Student: Which surface does this antibody Fv cover on its target, a RelE/ParE family toxin of a type II toxin-antitoxin system from the FCB group?
The target is MDEQFQYVTVVETRTFLSDVSRTMTEADREEFVTFIAANPQRGDLIPGTGGIRKIRWGIKGQGKSGGLRVIYYYHSERMPLFLLTAYGKSAKSDLAESEKVVMSRLVQELKDQFLR
The starting design is VH: QVQLQQSDAELVKPGASVKISCKASGYSILISPMHWAKQKPEQGLEWIGYIFAFDGSIKYNEKFKGKATLTADKSSSTAYMQLNSLTSEDSAVYFCKRQNGAHWGQGTTLTVSS VL: DIQMTQSPASLSVSVGETVTITCRASENKYILLAWYQQKQGKSPQLLVYATDSLEDGVPSRFSGSGSGTQYSLKINSLQSEDFGSYYCQHQKYYRETFGGGTRLEIK

The predicted pose of the binder on its target:
């Protein structure tokens, strides 16, 4: 049975904040955080990562094709949703395999901290 | 079975301070922010602020800056709210609640009487 | 700040009637809205979260709806145990705002 948590706590990691520092205002981040907190499973699962998701997010004033890709992890109400990193569409299309490995290890560390 | 257990009712004199506790069981305060609300007799609910023990973040309603101080003890999974410089306007029931709203403490009645 | 204007402030109705309580947000921003029931001397209890999702254990005669600036809680076929106070709550990630409340009295 999926444990549907209807409103999750969101943690903005230091890497995520650095990645969006020049593209998102505080108000932009609040809007995104509010959205993903209510829609934790909206992003697409990234294969081979143990549950990491990618979601596309439009930034007001940048046109419809100029948005961000936000990478995050959501498990259940038993731990926060973690915003892991973000990148622009023009910067790259997908995570490199080495990045997926690093993020999968980070996710496992987070799970060990909260789900023990 | 998530439960939020608050400390007992307080009767205090004006000018004093009080510290209200909210102990979480069935989950850890590390996974969700703890919010606090005030309800004066026969009045509505007023949001005071939150504390998130995981990252130490705290936010206050401007009306309560300087009046309320939020702290938390990670090891006991307990949140605290201290109210300073008490006046009769602070007489109310105070609630802690989990951010998702599904769990509230039972309330702590504060009576400030001269 | 977003203000939530809740109406009516009080309402006296008979068992079996259908009741609608409304909340109006002062701004059309993306918000999460919850509804609570509070019995005298008790803490609030969640009825509806995320505007229209019913909390587990809440009778199906309760329903929430709304978007933009207008939100409603509907109680079909009112029961005697439904008397008490009702509050809406807006939650933006870092801030909560409660409506002024509605006291529901059963004749």
């Amino acid at each position: 049975m999926d444990e549907q948590f209807q409103y999750v706590t969101v943690v903005e990691t230091r890497t995520f904040l650095s990645d969006v520092s020049r593209t998102m205002t505080e108000a932009d981040r609040e809007e995104f955080v509010t959205f993903i907190a209510a829609n934790p499973q909206r992003g697409d699962l990234i294969p081979g990562t143990g549950g990491i998701r990618k979601i596309r997010w439009g930034i007001k004033g940048q046109g419809k094709s100029g948005g961000l890709r936000v990478i995050y992890y959501y498990h259940s109400e038993r731990m926060p949703l973690f915003l892991l990193t973000a990148y622009g569409k023009s910067a790259k299309s997908d995570l490199a395999e080495s990045e997926k490995v690093v993020m999968s290890r980070l996710v496992q560390e987070l799970k060990d901290q909260f789900l023990r | 079975q998530v439960q939020l257990q608050q400390s007992d009712a307080e009767l205090v004199k004006p000018g004093a301070s009080v510290k209200i506790s909210c102990k979480a069981s069935g989950y850890s305060i590390l996974i969700s922010p703890m919010h606090w609300a005030k309800q004066k007799p026969e009045q509505g609910l007023e949001w005071i602020g939150y504390i998130f023990a995981f990252d130490g973040s705290i936010k206050y309603n401007e009306k309560f800056k300087g009046k309320a101080t939020l702290t938390a003890d990670k090891s006991s999974s307990t949140a605290y709210m201290q109210l300073n410089s008490l006046t009769s306007e602070d007489s109310a029931v105070y609630f802690c609640k989990r951010q998702n709203g599904a769990h509230w403490g039972q309330g702590t009645t504060l009576t400030v009487s001269s | 700040d977003i203000q939530m204007t809740q109406s009516p402030a009080s309402l006296s109705v008979s068992v079996g009637e259908t009741v609608t309580i409304t909340c109006r947000a002062s701004e059309n921003k993306y918000i999460l809205l919850a509804w609570y029931q509070q019995k005298q001397g008790k803490s609030p209890q969640l009825l509806v979260y995320a505007t229209d999702s019913l909390e587990d254990g809440v009778p199906s005669r309760f329903s929430g709806s709304g978007s933009g600036t207008q939100y409603s809680l509907k109680i079909n076929s009112l029961q005697s145990e439904d008397f008490g106070s009702y509050y809406c709550q807006h939650q933006k990630y870092y801030r909560e705002t409660f409506g002024g409340g509605t006291r529901l009295e059963i004749k």

Tutor: It covers the N-terminal strand, a neighbouring helix, and a patch where a loop meets the C-terminal helix. The structures are models, so every effect on binding is a prediction. Numbering is sequential along each chain; antibody residues carry HC (heavy) or LC (light), and all others are the target's. Each candidate is compared with the reference, the best design so far.

Student: What does HC Leu30Ala do? That CDR-H1 leucine only grazes Pro80 and Phe114.

Tutor: It scores far below the starting design, with no reliable binding pose. Such light contacts don't explain the loss; perhaps leucine supports the loop's shape.

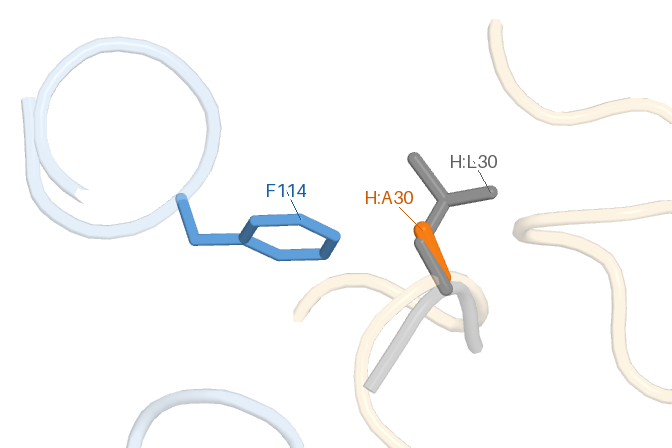
HC Leu30Ala near Phe114, with old side chains gray, new ones orange and target residues blue. Here and below, any dashes link polar atoms that lie close in one sampled model; the text follows the consensus of the predictions, so the two can differ.

Student: Next door is HC Ile31Asn. Isoleucine rests against Arg78, Met79 and Phe114, and has a backbone hydrogen bond to Thr9.

Tutor: This underperforms in silico, and its placement is uncertain. A polar amide probably suits that largely greasy patch poorly.

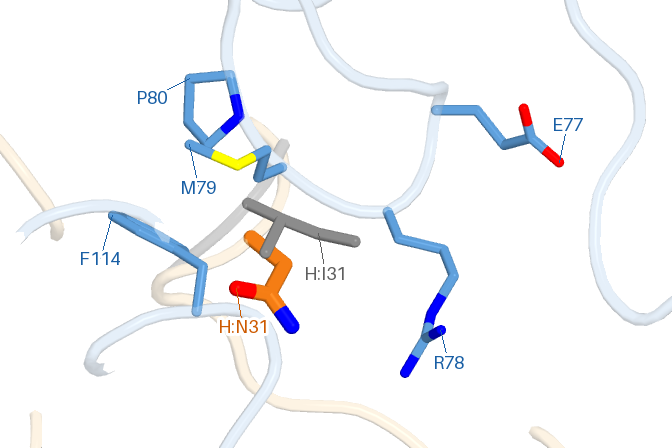
HC Ile31Asn beside Glu77, Arg78, Met79, Pro80 and Phe114.

Student: And HC Phe52Tyr/LC Tyr30Asp? The CDR-H2 phenylalanine lies on Thr9 and Val11; the CDR-L1 tyrosine contacts Thr34 and Phe35 and hydrogen-bonds to Asn39.

Tutor: The pair is predicted to weaken binding greatly, leaving no dependable pose. Burying a hydroxyl or trading a ring for a charge could each be responsible.

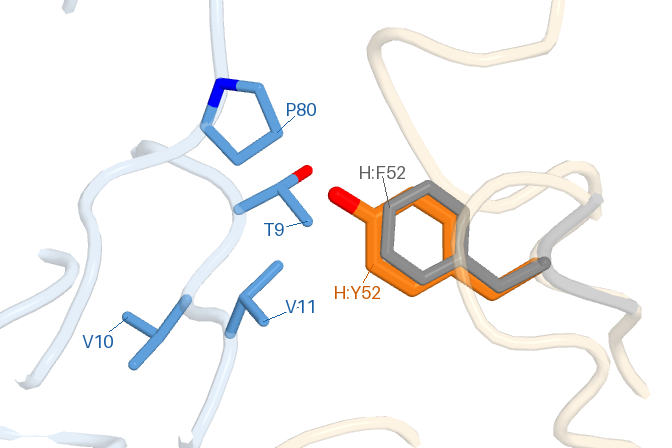
HC Phe52Tyr, overlaid on the earlier pose, near Thr9, Val10, Val11 and Pro80.

Student: What about HC Ile31Val, on the same Arg78, Met79 and Phe114 patch?

Tutor: It ranks level with the reference, which stays. Valine keeps Arg78 and Phe114 but loses Met79 and the Thr9 bond, so a smaller branched hydrocarbon seems sufficient.

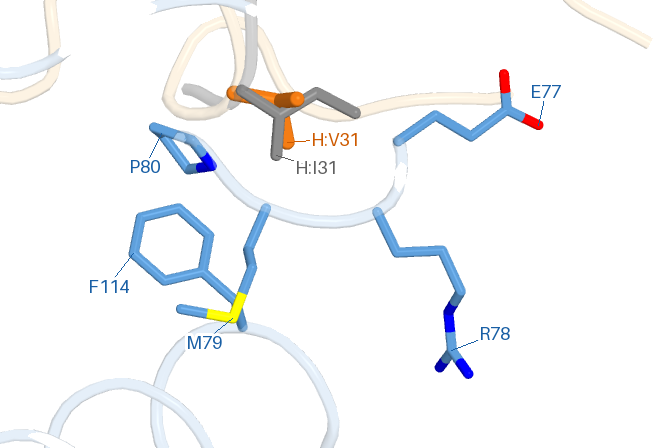
HC Ile31Val with Glu77, Arg78, Met79, Pro80 and Phe114.

Student: How does HC Pro33Tyr/Phe54Asn fare? Proline sits on Thr9, and phenylalanine against Val11, Phe82 and Phe114.

Tutor: It ranks far worse, without a trustworthy pose. Tyrosine may crowd the strand, or asparagine may leave the hydrophobic cluster unfilled.

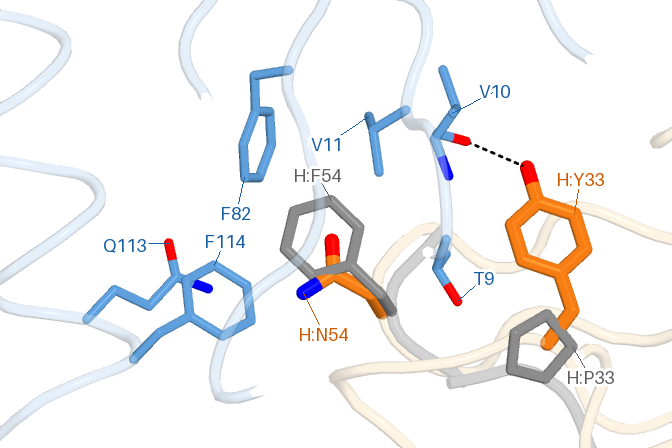
HC Pro33Tyr/Phe54Asn near Thr9, Val11, Phe82 and Phe114.

Student: And HC Phe54Asp alone, facing that cluster?

Tutor: Binding is predicted to be much weaker, and no convincing pose emerges. Both polar replacements fit the idea that this site needs a large nonpolar group.

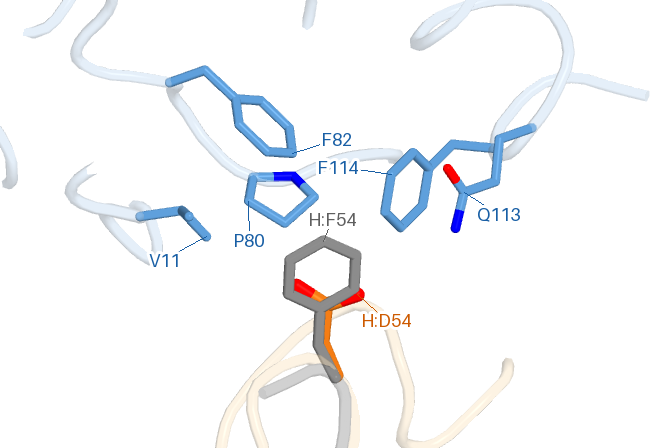
HC Phe54Asp, overlaid on the earlier pose, near Val11, Phe82 and Phe114.

Student: In CDR-L3, LC Tyr93 touches Val33 and has a backbone hydrogen bond to Thr34. What of LC Tyr93Trp?

Tutor: It scores below the reference, with an unresolved pose. Tyrosine's particular shape or hydroxyl may matter more than simply being aromatic.

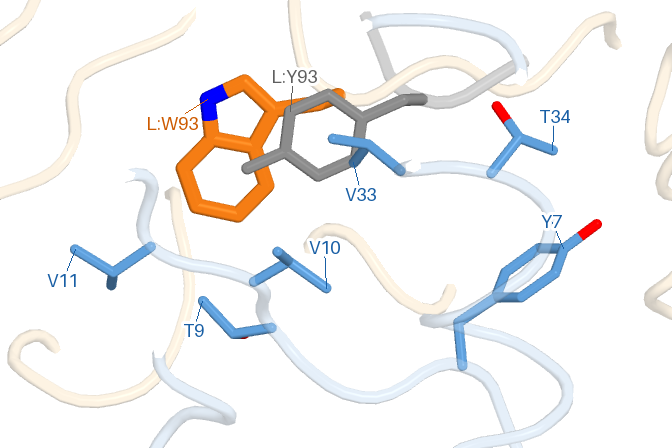
LC Tyr93Trp near Val11, Val33 and Thr34.

Student: Then comes HC Arg98Tyr/LC Gln91Tyr. Arginine brushes Glu77, while glutamine lies against Tyr7 and hydrogen-bonds to it.

Tutor: Predicted binding is essentially unchanged, so neither swap is kept. Neither tyrosine makes lasting contact, but HC Asn100 gains a hydrogen bond to Tyr7's backbone, which may compensate.

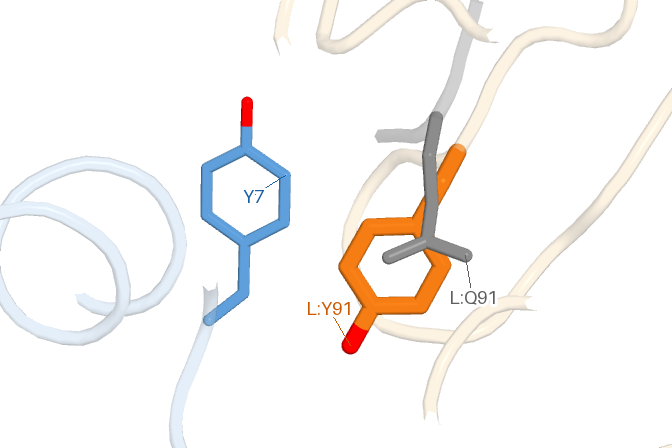
LC Gln91Tyr beside Tyr7.

Student: What about LC Tyr49Phe/Lys92Leu? The framework tyrosine touches Gln6, and the lysine forms a salt bridge with Glu30.

Tutor: This outperforms the starting design in silico and becomes the reference. Phenylalanine contacts Phe5 and Gln6, leucine lies along Glu30 and Glu31, and LC Tyr30 gains a backbone hydrogen bond to Glu31. Broader packing may outweigh the lost salt bridge, though neither swap can be credited alone.

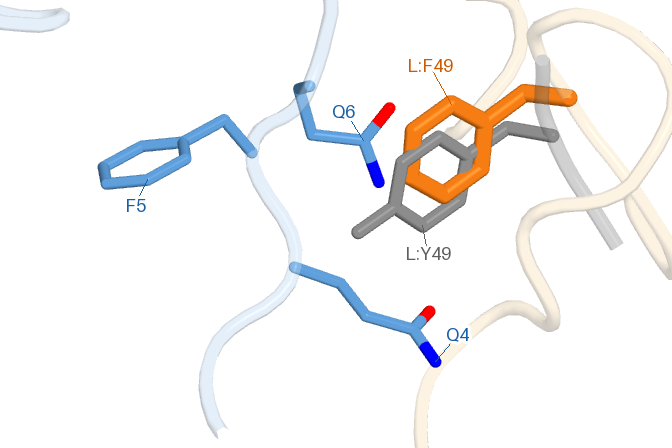
LC Tyr49Phe beside Gln4, Phe5 and Gln6.

Student: And LC Lys29Arg, where the CDR-L1 lysine rests on Glu31?

Tutor: It is predicted to bind more tightly and is carried forward. Arginine forms salt bridges with Glu30 and Glu31 and hydrogen-bonds to Ala27's backbone. Its broad guanidinium group can engage several partners, apparently outweighing LC Tyr30's lost bonds to Glu31 and Asn39.

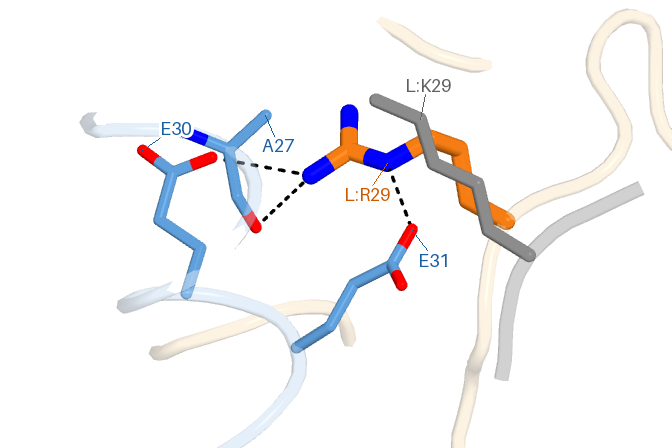
LC Lys29Arg with Ala27, Glu30 and Glu31.

Student: How about HC Gln99Asp/LC Leu32Trp? The CDR-H3 glutamine now skims Thr9, and leucine contacts Tyr7 and Thr34.

Tutor: The candidate ranks far worse and adopts a different pose. Aspartate pairs with Arg42, while tryptophan meets Phe35 and Arg42. The bulky ring may not fit leucine's space, though the new charge could also drive the shift.

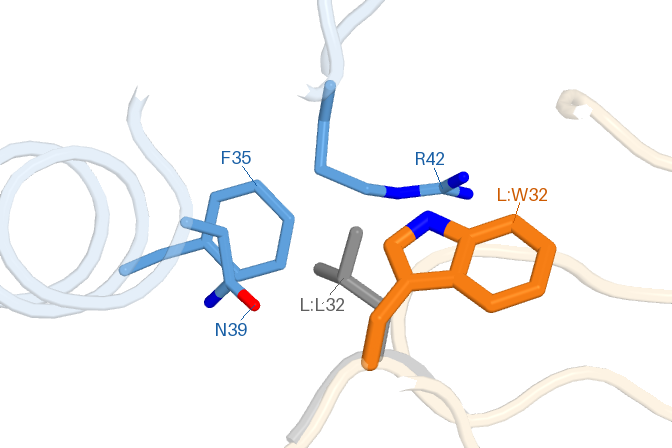
LC Leu32Trp near Phe35, Asn39 and Arg42, with the old binder overlaid on the new pose.

Student: Next is HC Ile31Thr/LC Tyr93Ser. Isoleucine now touches Pro80 as well as its earlier patch. Tyrosine contacts Glu12, Glu30, Val33 and Thr34, with hydrogen bonds to Glu12 and the target's Arg29.

Tutor: Together they are predicted to weaken binding. The backbone bonds survive, but threonine packs only against Phe114, and serine only against Glu30. Lost side-chain contact at either site could explain it.

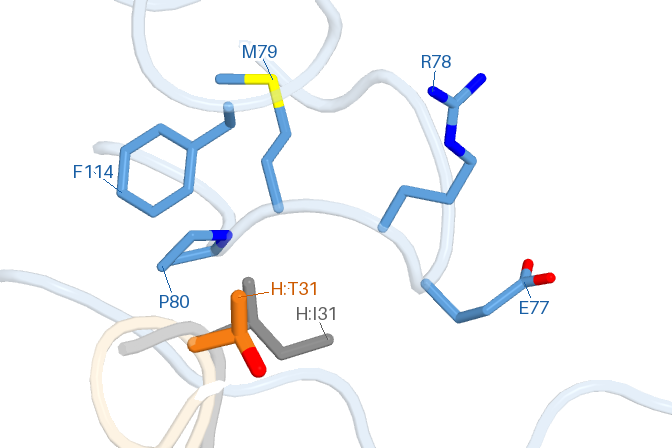
HC Ile31Thr beside Glu77, Arg78, Met79, Pro80 and Phe114.

Student: What does LC Arg29Ile do, where arginine engages Ala27, Glu30 and Glu31?

Tutor: It scores far below the reference, with no settled pose. Isoleucine offers neither charge nor side-chain hydrogen bonds, which this acidic stretch seems to favor.

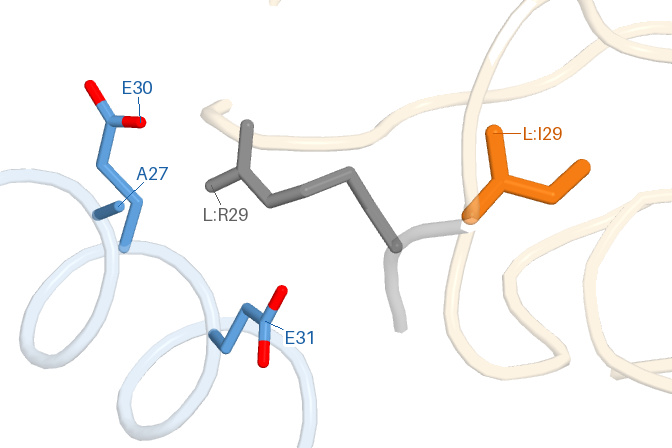
LC Arg29Ile, overlaid on the earlier pose, near Ala27, Glu30 and Glu31.

Student: And HC Asn100Gly? That asparagine only brushes Gln6 and Tyr7.

Tutor: It underperforms in silico. Glycine brushes the same residues, but contacts shift elsewhere: LC Glu55 loses its bond to Gln6, and LC Tyr93 its bond to the target's Arg29. A more flexible CDR-H3 might be the cause.

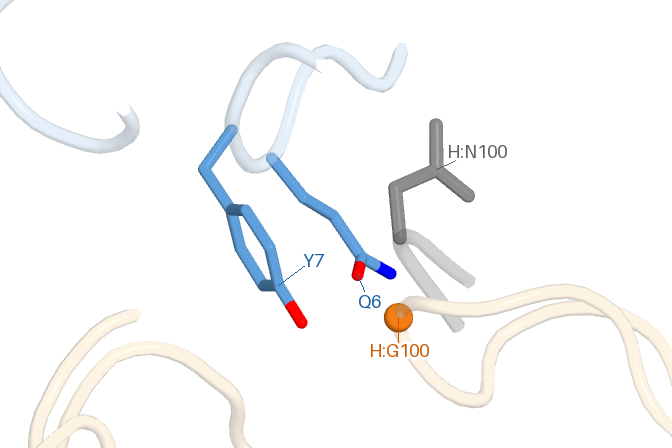
HC Asn100Gly beside Gln6 and Tyr7.

Student: What about HC Ser32Gly/LC Tyr93Trp? Serine grazes Thr9, and tyrosine bridges Glu12 and the helix.

Tutor: The pair ranks worse. Glycine still grazes Thr9. Tryptophan keeps the Glu12 bond and reaches Glu26, but loses the bonds to the target's Arg29 and Thr34, while LC Arg29 leaves Ala27. This fits tryptophan's earlier result, although glycine may contribute.

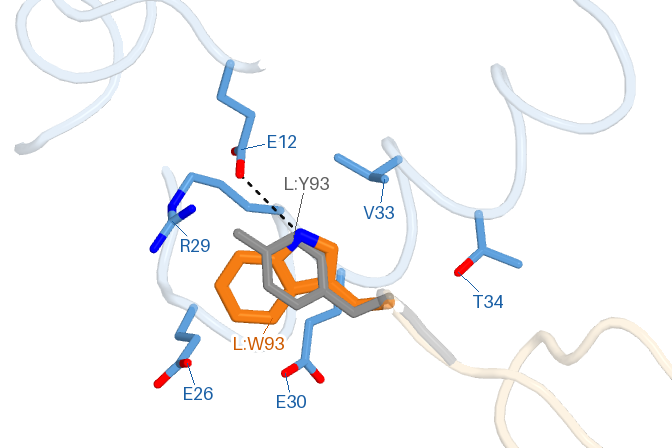
LC Tyr93Trp among the target's Glu12, Glu26, Arg29, Glu30, Val33 and Thr34.

Student: And LC Tyr30Gly/Ala50Gln? Tyrosine covers Glu31, Thr34 and Phe35; the CDR-L2 alanine lightly meets Tyr7.

Tutor: This is predicted to bind far more weakly. Glutamine reaches Ala38, but glycine retains only a faint contact with Thr34. Losing the ring against the helix is a plausible cause, though neither candidate lacking it isolates that change.

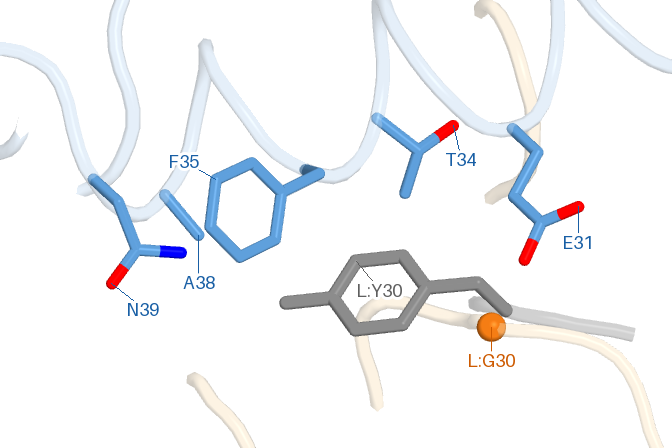
LC Tyr30Gly with Glu31, Thr34, Phe35, Ala38 and Asn39.

Student: LC Tyr94 hydrogen-bonds to Val10's backbone. How does LC Tyr94Ile fare?

Tutor: It scores below the reference. Isoleucine makes no persistent contact, and neighbouring LC Tyr93 loses its packing against Glu12 and its bond to the target's Arg29. LC Tyr94 probably helps anchor the loop to the strand.

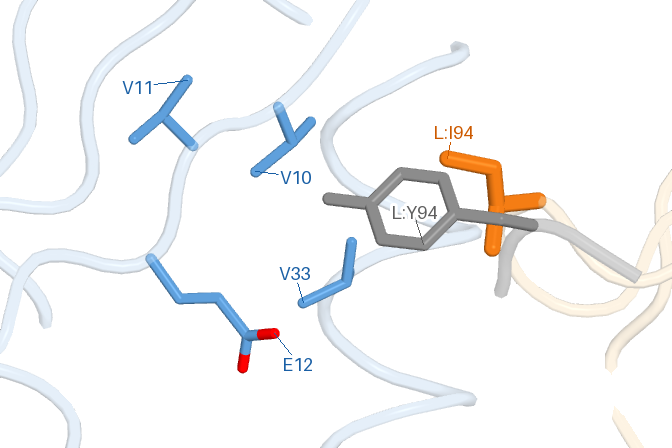
LC Tyr94Ile near Val10, Val11, Glu12 and Val33.

Student: What about HC Gln99Asn, shortening the residue that skims Thr9?

Tutor: It is predicted to strengthen binding and becomes the reference. Asparagine only lightly meets Tyr7 and Thr9, which hardly explains the gain. However, LC Leu92 now reaches Thr34 and LC Tyr94 reaches Val33, so the shorter side chain may let CDR-L3 settle closer.

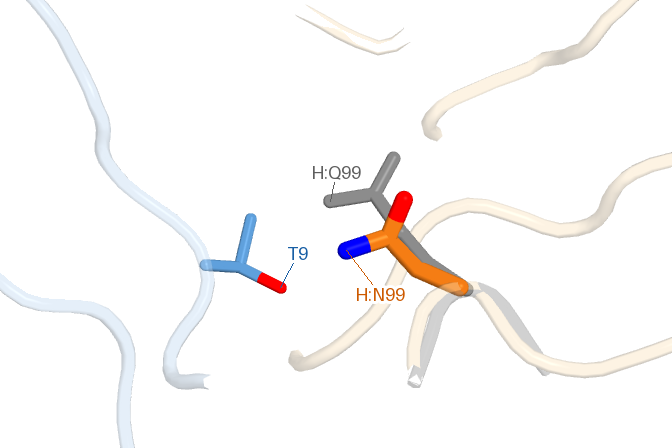
HC Gln99Asn beside Thr9.

Student: Which design comes out best overall?

Tutor: That one, carrying HC Gln99Asn and LC Lys29Arg/Tyr49Phe/Lys92Leu. It ranks far better than the start, with a confidently modelled interface.
Its sequence is VH: QVQLQQSDAELVKPGASVKISCKASGYSILISPMHWAKQKPEQGLEWIGYIFAFDGSIKYNEKFKGKATLTADKSSSTAYMQLNSLTSEDSAVYFCKRNNGAHWGQGTTLTVSS VL: DIQMTQSPASLSVSVGETVTITCRASENRYILLAWYQQKQGKSPQLLVFATDSLEDGVPSRFSGSGSGTQYSLKINSLQSEDFGSYYCQHQLYYRETFGGGTRLEIK

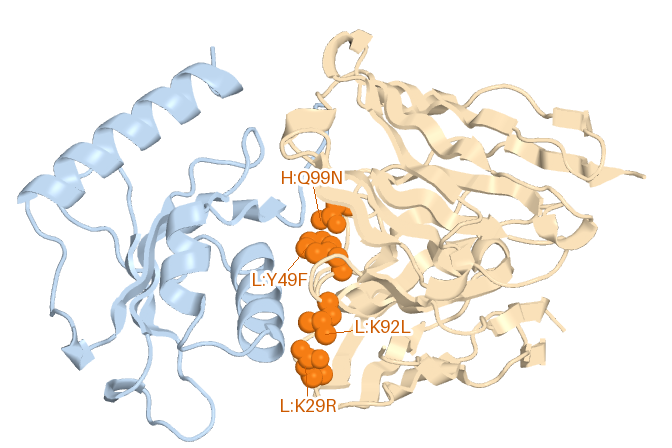
The final complex, with the target pale blue, the binder pale orange and side chains changed from the start as orange spheres.

Student: So what does this target want from a binder?

Tutor: The predictions favor nonpolar cover around Val11, Phe82 and Phe114: phenylalanines at HC 52 and 54, with isoleucine or valine at HC 31 and leucine retained at HC 30. On the helix, they favor arginine at LC 29 for Glu30 and Glu31, with LC Tyr30 and Leu32 packing alongside. Tyrosines at LC 93 and 94 tie helix and strand together through hydrogen bonds. LC Phe49 and Leu92 are favored as a pair, and asparagine suits HC 99 and 100.

They argue against polar groups on the hydrophobic patch, an uncharged residue at LC 29, and replacing either of those CDR-L3 tyrosines. Even lightly touching loop residues can be costly to trim to alanine or glycine.